The target is a ribbon-helix-helix domain-containing protein from Azospirillum.

Target sequence: MKRRSLMINGRRVTLRMEKEIWQAVDDVARRRCMTVSDLVSEADRSRGNDSLTAAVRVGVVDYYRRLVDNLDRYGMTRAVLSKPFECRKTVSTEHTTLQ

Starting nanobody, numbered sequentially like the target: QVQLQESGGGLVQAGGSLRLSCAASGGTFSIDTMAWFRQAPGKAREFAAGINVLVGVTDYEDSVKGRFTISRDNAKNTMYLQMNSLKPEDTAVYYCAAAKYDNLSRRYKPEGYDYWGKGTQVTVSS

A model of the two together, with the target as the first chain:
Amino acid sequence: MKRRSLMINGRRVTLRMEKEIWQAVDDVARRRCMTVSDLVSEADRSRGNDSLTAAVRVGVVDYYRRLVDNLDRYGMTRAVLSKPFECRKTVSTEHTTLQ
Amino acid sequence: QVQLQESGGGLVQAGGSLRLSCAASGGTFSIDTMAWFRQAPGKAREFAAGINVLVGVTDYEDSVKGRFTISRDNAKNTMYLQMNSLKPEDTAVYYCAAAKYDNLSRRYKPEGYDYWGKGTQVTVSS
């Protein structure tokens, strides 16, 4: 369990989660072009009665599940694996031919 | 429950520009795609622009391509439609829509979307 302190929705919060969960949180935030504080704030606003750490864990798992589904649907899985991730602005794209 | 609220509509002269906003709240983690539809008086609601929020793919109806640009600010849960070179034919109520599943065969149809805003009027005078 690793502890991190964040500013979320105008308050300082300390979260304790597994190292692997923090790695996923960092990766999801990078892929979405947002800060970790933004990502956790989003989870806080939508969690209802769930704990913040539960909302964050479920949120990153759901993000990866949906990302994979959508990459498969658009035929982009091979292209993603062959290129380093980088933060991108929204662009209009045609379907990518897999290599 | 996902809630969508449009803003930025109004009256503009032909050749002008407007920027529409759609703020999303609630269970927004469950949304794969968002779109703008528009409905002119006496006509069916038609797809104008869409974005897959996970992979960033955008799509446009042919009559707006090159003039309209869809974008999203993930931190604010807000989608935008920049509308340039507006024509009287663009006069319509513009609706924000969102779907939990990006069904490629239904992407251009209202039936492909689960959540809808109330709409914002755009009027382009000649």
């Amino acid at each position: 369990m690793k502890r991190r302190s964040l500013m979320i929705n105008g308050r300082r919060v300390t979260l304790r989660m597994e190292k692997e969960i923090w790695q996923a949180v960092d990766d999801v935030a990078r892929r979405r072009c947002m800060t970790v504080s933004d990502l956790v704030s989003e989870a806080d606003r939508s969690r209802g009665n769930d704990s913040l750490t539960a909302a964050v864990r479920v949120g990153v798992v759901d993000y990866y599940r949906r990302l994979v589904d959508n990459l498969d649907r658009y035929g982009m899985t091979r292209a993603v694996l062959s290129k380093p991730f980088e933060c991108r602005k929204t662009v209009s794209t045609e379907h990518t031919t897999l290599q | 429950q996902v809630q969508l609220q449009e803003s930025g509509g109004g009256l503009v002269q032909a050749g002008g520009s407007l920027r529409l906003s759609c703020a999303a709240s609630g269970g927004t983690f469950s949304i794969d795609t968002m779109a703008w539809f528009r409905q002119a008086p006496g006509k069916a609601r038609e797809f104008a622009a869409g974005i897959n929020v996970l992979v960033g793919v955008t799509d446009y109806e042919d009559s707006v391509k090159g003039r309209f640009t869809i974008s999203r600010d993930n931190a604010k849960n807000t989608m935008y439609l920049q509308m340039n070179s507006l024509k009287p034919e663009d006069t319509a109520v513009y609706y924000c829509a969102a779907a939990k599943y990006d069904n490629l065969s239904r992407r251009y149809k209202p039936e492909g979307y689960d959540y809808w805003g109330k709409g914002t009027q755009v009027t382009v005078s000649s």

All structures and effects described here come from computational prediction, not from measurement.

In the first trial, the nanobody variant with Asp32Tyr and Val57Ala shows far poorer predicted binding than its parent, the starting design. In the parent, Asp32 in CDR1 forms a salt bridge with target Arg66 and a hydrogen bond with target Asn70, while Val57 in CDR2 rests against target Tyr74. Tyrosine removes the charge and alanine shrinks the nonpolar surface. Either could matter, but the variant has no reliable pose to inspect.

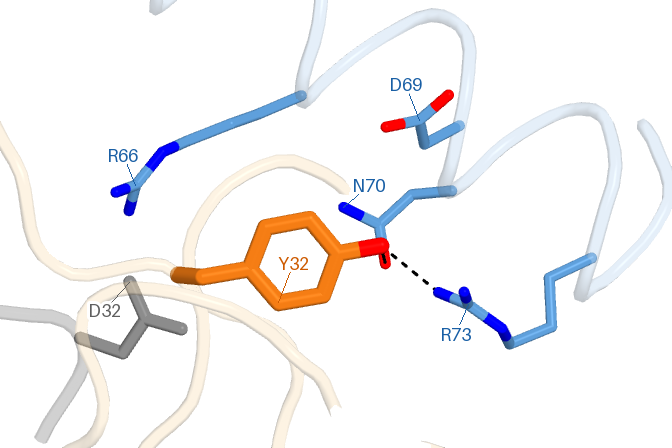
Asp32Tyr near target Arg66, Asn70 and Arg73, with the old side chain gray, the new one orange and the target's residues blue. The close-ups each come from a single predicted structure, whose polar contacts are dashed; a bond that most other predictions lack is treated as absent in the text.

What Ser30Gly, Asn52Asp and Tyr101Gly do to predicted binding is reduce it sharply. The parent's Ser30 only grazes target Arg66, but Asn52 in CDR2 hydrogen-bonds to target Asn70 and lies against Tyr74, and Tyr101 in CDR3 both bonds to and leans on target Arg73. Aspartate keeps asparagine's shape without its hydrogen-bond donor, and the glycines may loosen their loops. The resulting pose is uncertain.

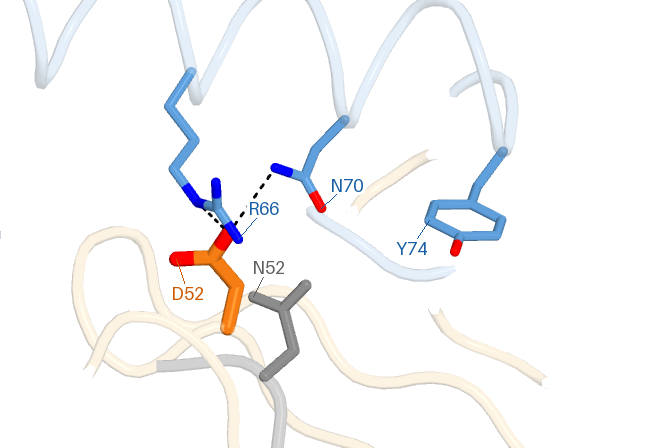
Asn52Asp with target Arg66, Asn70 and Tyr74.

Following Asn52Gln and Asp102Val, the target is expected to be bound far worse than by the parent, with no dependable pose. Glutamine retains the amide but holds it one carbon farther out, perhaps too far for target Asn70. Valine cannot reproduce the side-chain hydrogen bonding available to Asp102, a CDR3 residue that bonds to target Tyr74.

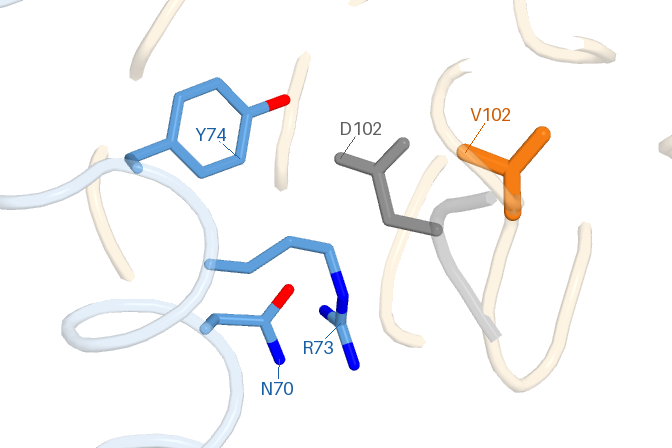
Asp102Val with target Asn70, Arg73 and Tyr74.

Predicted binding, given Asp32Glu, Leu54Phe and Val55Gly, drops steeply. In the parent's CDR2, Leu54 lies against target Tyr63, Arg66 and Asn70, and Val55 against Asn70, Leu71, Tyr74 and Met76. Phenylalanine may crowd the first patch, glycine leaves no side chain for the second, and glutamate keeps the charge but alters its reach. Without a trustworthy pose, these remain possibilities.

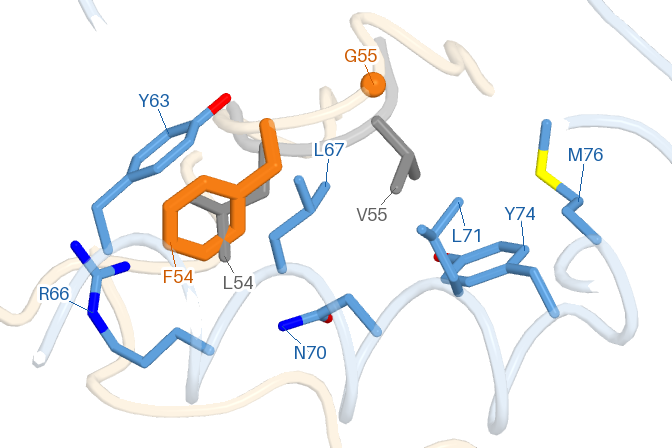
Leu54Phe and Val55Gly with target Tyr63, Arg66, Asn70, Leu71 and Tyr74.

With Thr33Tyr and Ile51Gln in place, modelled binding is stronger than for the parent. Neither original residue touches the target steadily. Tyr33 just brushes target Tyr74 and Gln51 makes no steady contact, but the pose shifts and the binder's Asp32 gains packing against target Asn70. The benefit may be indirect, arising from how the loops sit. This variant becomes the parent.

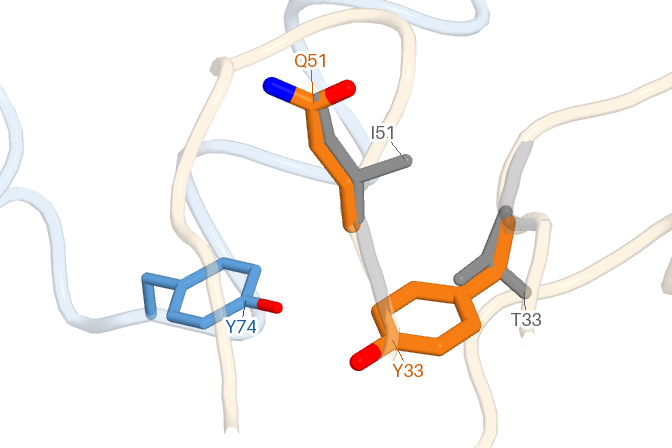
Ile51Gln and Thr33Tyr with target Tyr74.

For this binder, the combination of Ile31Trp, Leu54Ile and Asn103Ser helps predicted binding. Ile31 has no steady contact in the current parent, whereas Trp31 hydrogen-bonds to target Arg66 through its backbone. Ile54 keeps Arg66 and Asn70 as partners and trades Tyr63 for Leu67, while position 103 stays out of steady contact. Elsewhere, framework Asn74 gains target Met34, Asp102 gains packing on target Arg73, and the binder's Leu104 loses target Tyr74. No single replacement can be credited, and all three are carried forward.

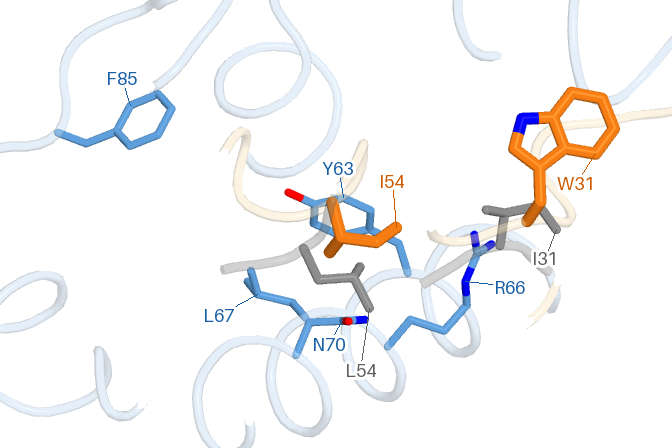
Leu54Ile and Ile31Trp with target Tyr63, Arg66, Leu67 and Asn70.

The variant with Phe29Asp, Trp31Tyr, Tyr33Met and Gly56Asp shows much poorer computed binding. The parent's Phe29 in CDR1 lies against target Arg32 and Arg66 and makes a backbone hydrogen bond to the latter. In the shifted pose, Asp29 has no steady contact despite its complementary charge, suggesting that these arginines favor a broad ring here. Tyr31 keeps its backbone bond, Met33 loses the faint touch on target Tyr74, and Asp56 only skims target Arg88.

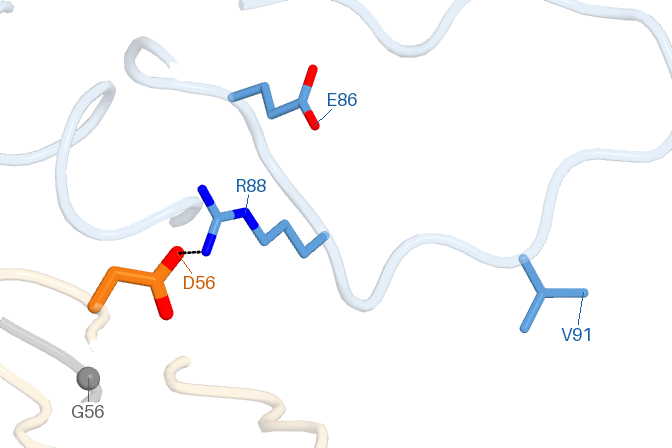
Gly56Asp with target Glu86, Arg88 and Val91.

What Phe29Met and Asp32Ser do to expected binding is reduce it greatly. Both alter the binder's hold on target Arg66: methionine is nonpolar but lacks the flat aromatic face, and serine cannot form a salt bridge. No convincing pose emerges to tell the two effects apart.

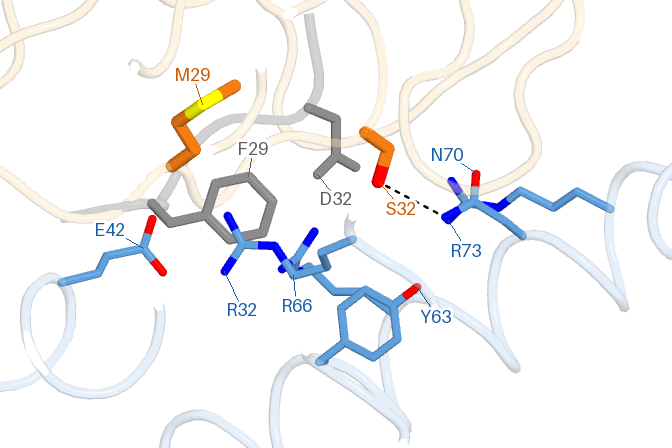
Phe29Met and Asp32Ser with target Arg32, Tyr63, Arg66 and Asn70.

Following Asn52Leu, Gly56Leu and Asp102Asn, the target is predicted to be bound much worse than by the parent. Leucine at 52 has no polar group for target Asn70, and at 56 it adds bulk where glycine scarcely meets the target. Asn102 can still hydrogen-bond but gives up the negative charge beside target Arg73. The model cannot place this variant with confidence.

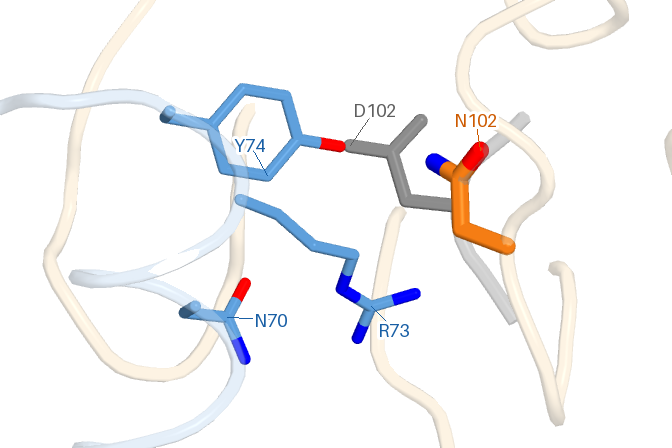
Asp102Asn with target Asn70, Arg73 and Tyr74.

Modelled binding, given Gln51Ile, Asn52Asp, Ile54Phe and Val57Ser, falls a long way, again without a settled pose. Position 51 is peripheral, but the other three form much of the CDR2 surface facing target Arg66, Leu67, Asn70 and Tyr74. Asp52 and Phe54 each recur from an earlier setback, and serine offers the Tyr74 ring less nonpolar surface than valine.

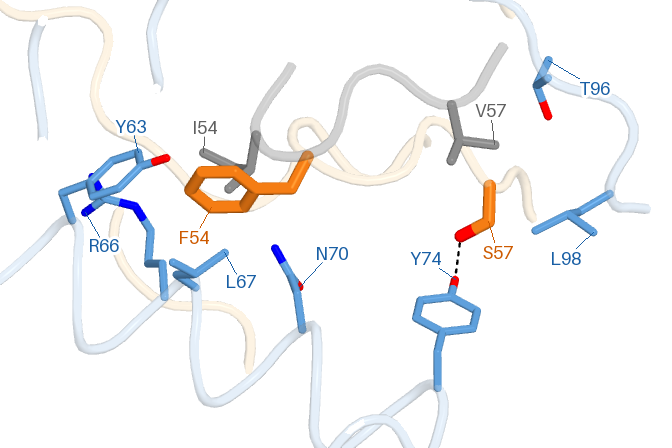
Ile54Phe and Val57Ser with target Arg66, Leu67, Asn70 and Tyr74.

With Asp32Asn, Tyr33Gln and Ile54Leu in place, predicted binding is far weaker than for the parent, and the pose is unresolved. Leucine has already been accommodated at 54, and Tyr33 makes only a glancing contact. Suspicion therefore falls on Asn32, which resembles aspartate in shape but has no charge to pair with target Arg66.

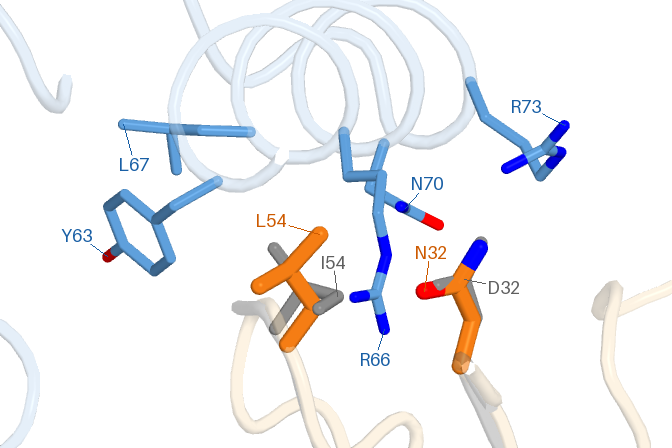
Ile54Leu and Asp32Asn with target Tyr63, Arg66, Leu67 and Asn70.

For this binder, the set Thr28Val, Asn52Gly, Ile54Leu and Val57Gly severely hinders computed binding. Valine is close in size to Thr28, which rests on target Ser46. The glycines seem the likelier cause, since they remove an amide directed at target Asn70 and two side chains that meet target Tyr74, although no reliable pose confirms this.

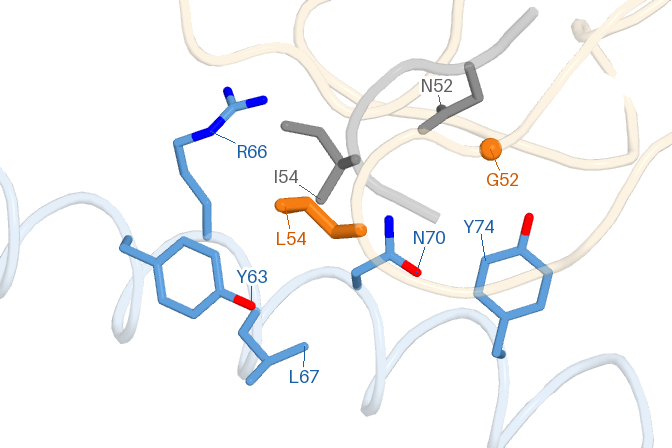
Ile54Leu and Asn52Gly with target Arg66, Leu67, Asn70 and Tyr74.

The variant with Asn52Met, Ile54Val, Thr58Gly and Arg107Tyr shows far poorer predicted binding and no clear pose. Three of the replaced residues make hydrogen bonds in the parent: Asn52 to target Asn70, Thr58 to target Ser92, and Arg107 in CDR3 to target Tyr74. All three bonds are put at risk, while valine shortens the nonpolar side chain at 54.

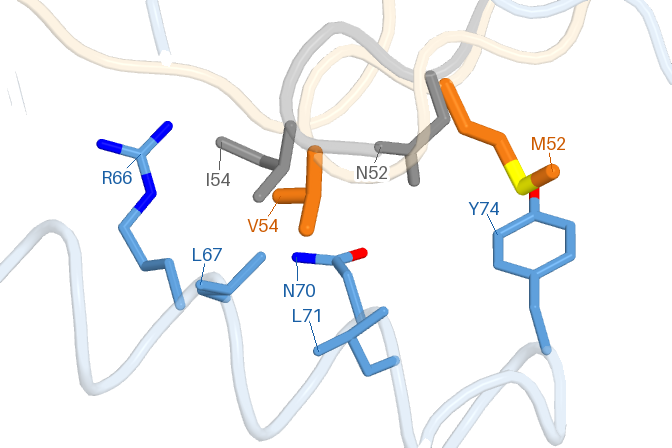
Ile54Val and Asn52Met with target Arg66, Leu67, Asn70 and Tyr74.

What Thr28Phe, Ser30Gln, Ile54Leu and Arg107Lys do to modelled binding is improve it. Phe28 still rests on target Ser46, Gln30 still only grazes Arg66, and Lys107 preserves the hydrogen bond to Tyr74. Leu54 now reaches target Tyr63 as well as Arg66, Leu67 and Asn70. As the pose shifts, the binder's Leu104 settles against target Arg73 and Tyr74, while Asp102 loses its packing on Arg73. Broader leucine packing with the main polar bonds intact is a plausible explanation, and all four replacements pass into the new parent.

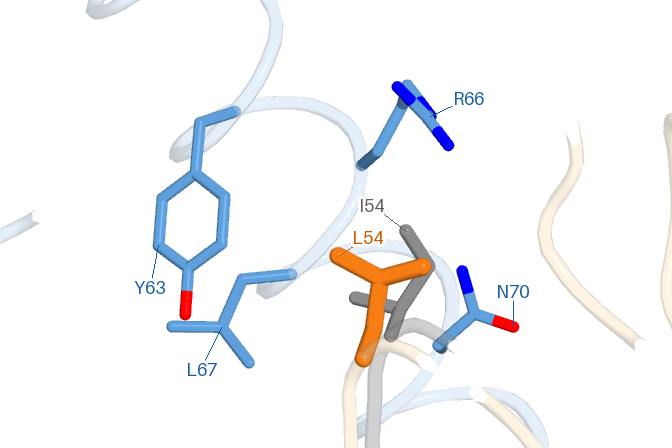
Ile54Leu with target Tyr63, Arg66, Leu67 and Asn70.

Following Phe29Pro, Trp31Arg and Val57Lys, the target is expected to be bound far worse than by the parent. Both backbone bonds to target Arg66 survive a shift in pose, and Lys57 still meets target Tyr74. Pro29, however, loses the ring's packing against target Arg32, Tyr63 and Arg66, and Leu104 loses target Arg73. Backbone bonds alone appear insufficient, and added positive charge may also suit this arginine-rich surface poorly.

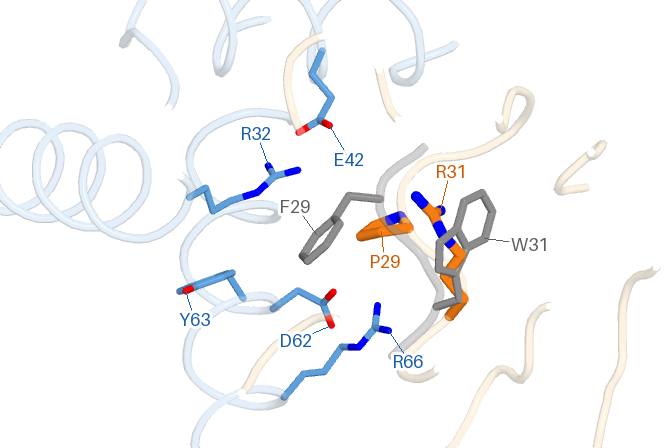
Phe29Pro and Trp31Arg with target Arg32, Tyr63 and Arg66.

Computed binding, given Phe28Thr and Asn52Phe, drops heavily. Thr28 touches target Glu42 instead of Ser46. Phe52 lies against target Tyr74 and Met76 but forfeits the hydrogen bond to Asn70. In the altered pose, the binder's Leu54 and Val55 both lose Asn70, and Val55 also loses target Leu71. Since earlier parents tolerate Thr28, the likelier cause is the ring at 52 unseating its neighbors.

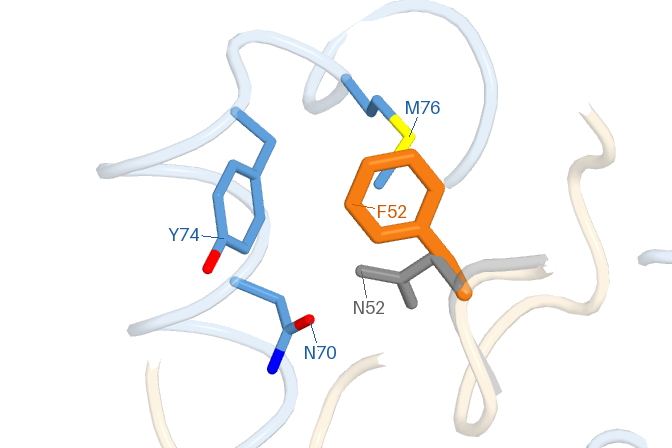
Asn52Phe with target Asn70, Tyr74 and Met76.

The best design overall comes from the fourteenth trial. It has a confidently modelled interface and far better predicted binding than the start, from which it differs by Thr28Phe, Ser30Gln, Ile31Trp, Thr33Tyr, Ile51Gln, Asn103Ser and Arg107Lys.

Final sequence: QVQLQESGGGLVQAGGSLRLSCAASGGFFQWDYMAWFRQAPGKAREFAAGQNVLVGVTDYEDSVKGRFTISRDNAKNTMYLQMNSLKPEDTAVYYCAAAKYDSLSRKYKPEGYDYWGKGTQVTVSS

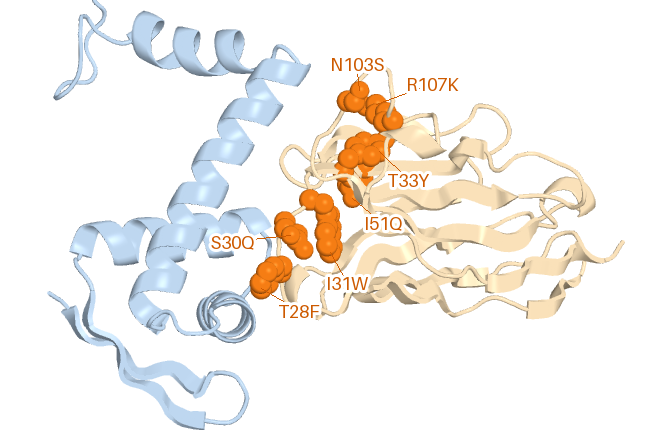
The final complex, with the target pale blue, the binder pale orange and side chains that differ from the start as orange spheres.

The predictions favor a binder that follows the target's helical face through Arg66, Asn70, Arg73 and Tyr74. Around Arg66, they favor an aromatic ring at binder position 29, a backbone hydrogen bond from 31, and aspartate's short carboxylate at 32. Target Asn70 is best met by the small amide of Asn52, with branched aliphatic side chains at 54 and 55, leucine or isoleucine serving at 54. Target Tyr74 is served by nonpolar contact from Val57 and Leu104 and by hydrogen bonds from Asp102 and a lysine or arginine at 107.

The gains come from varying the margins while preserving this core chemistry. The predictions argue against replacing Phe29, Asp32, Asn52 or Asp102, even conservatively, against phenylalanine at 54, and against shrinking the valines at 55 and 57. Because every trial combines several replacements, each of these preferences remains an inference.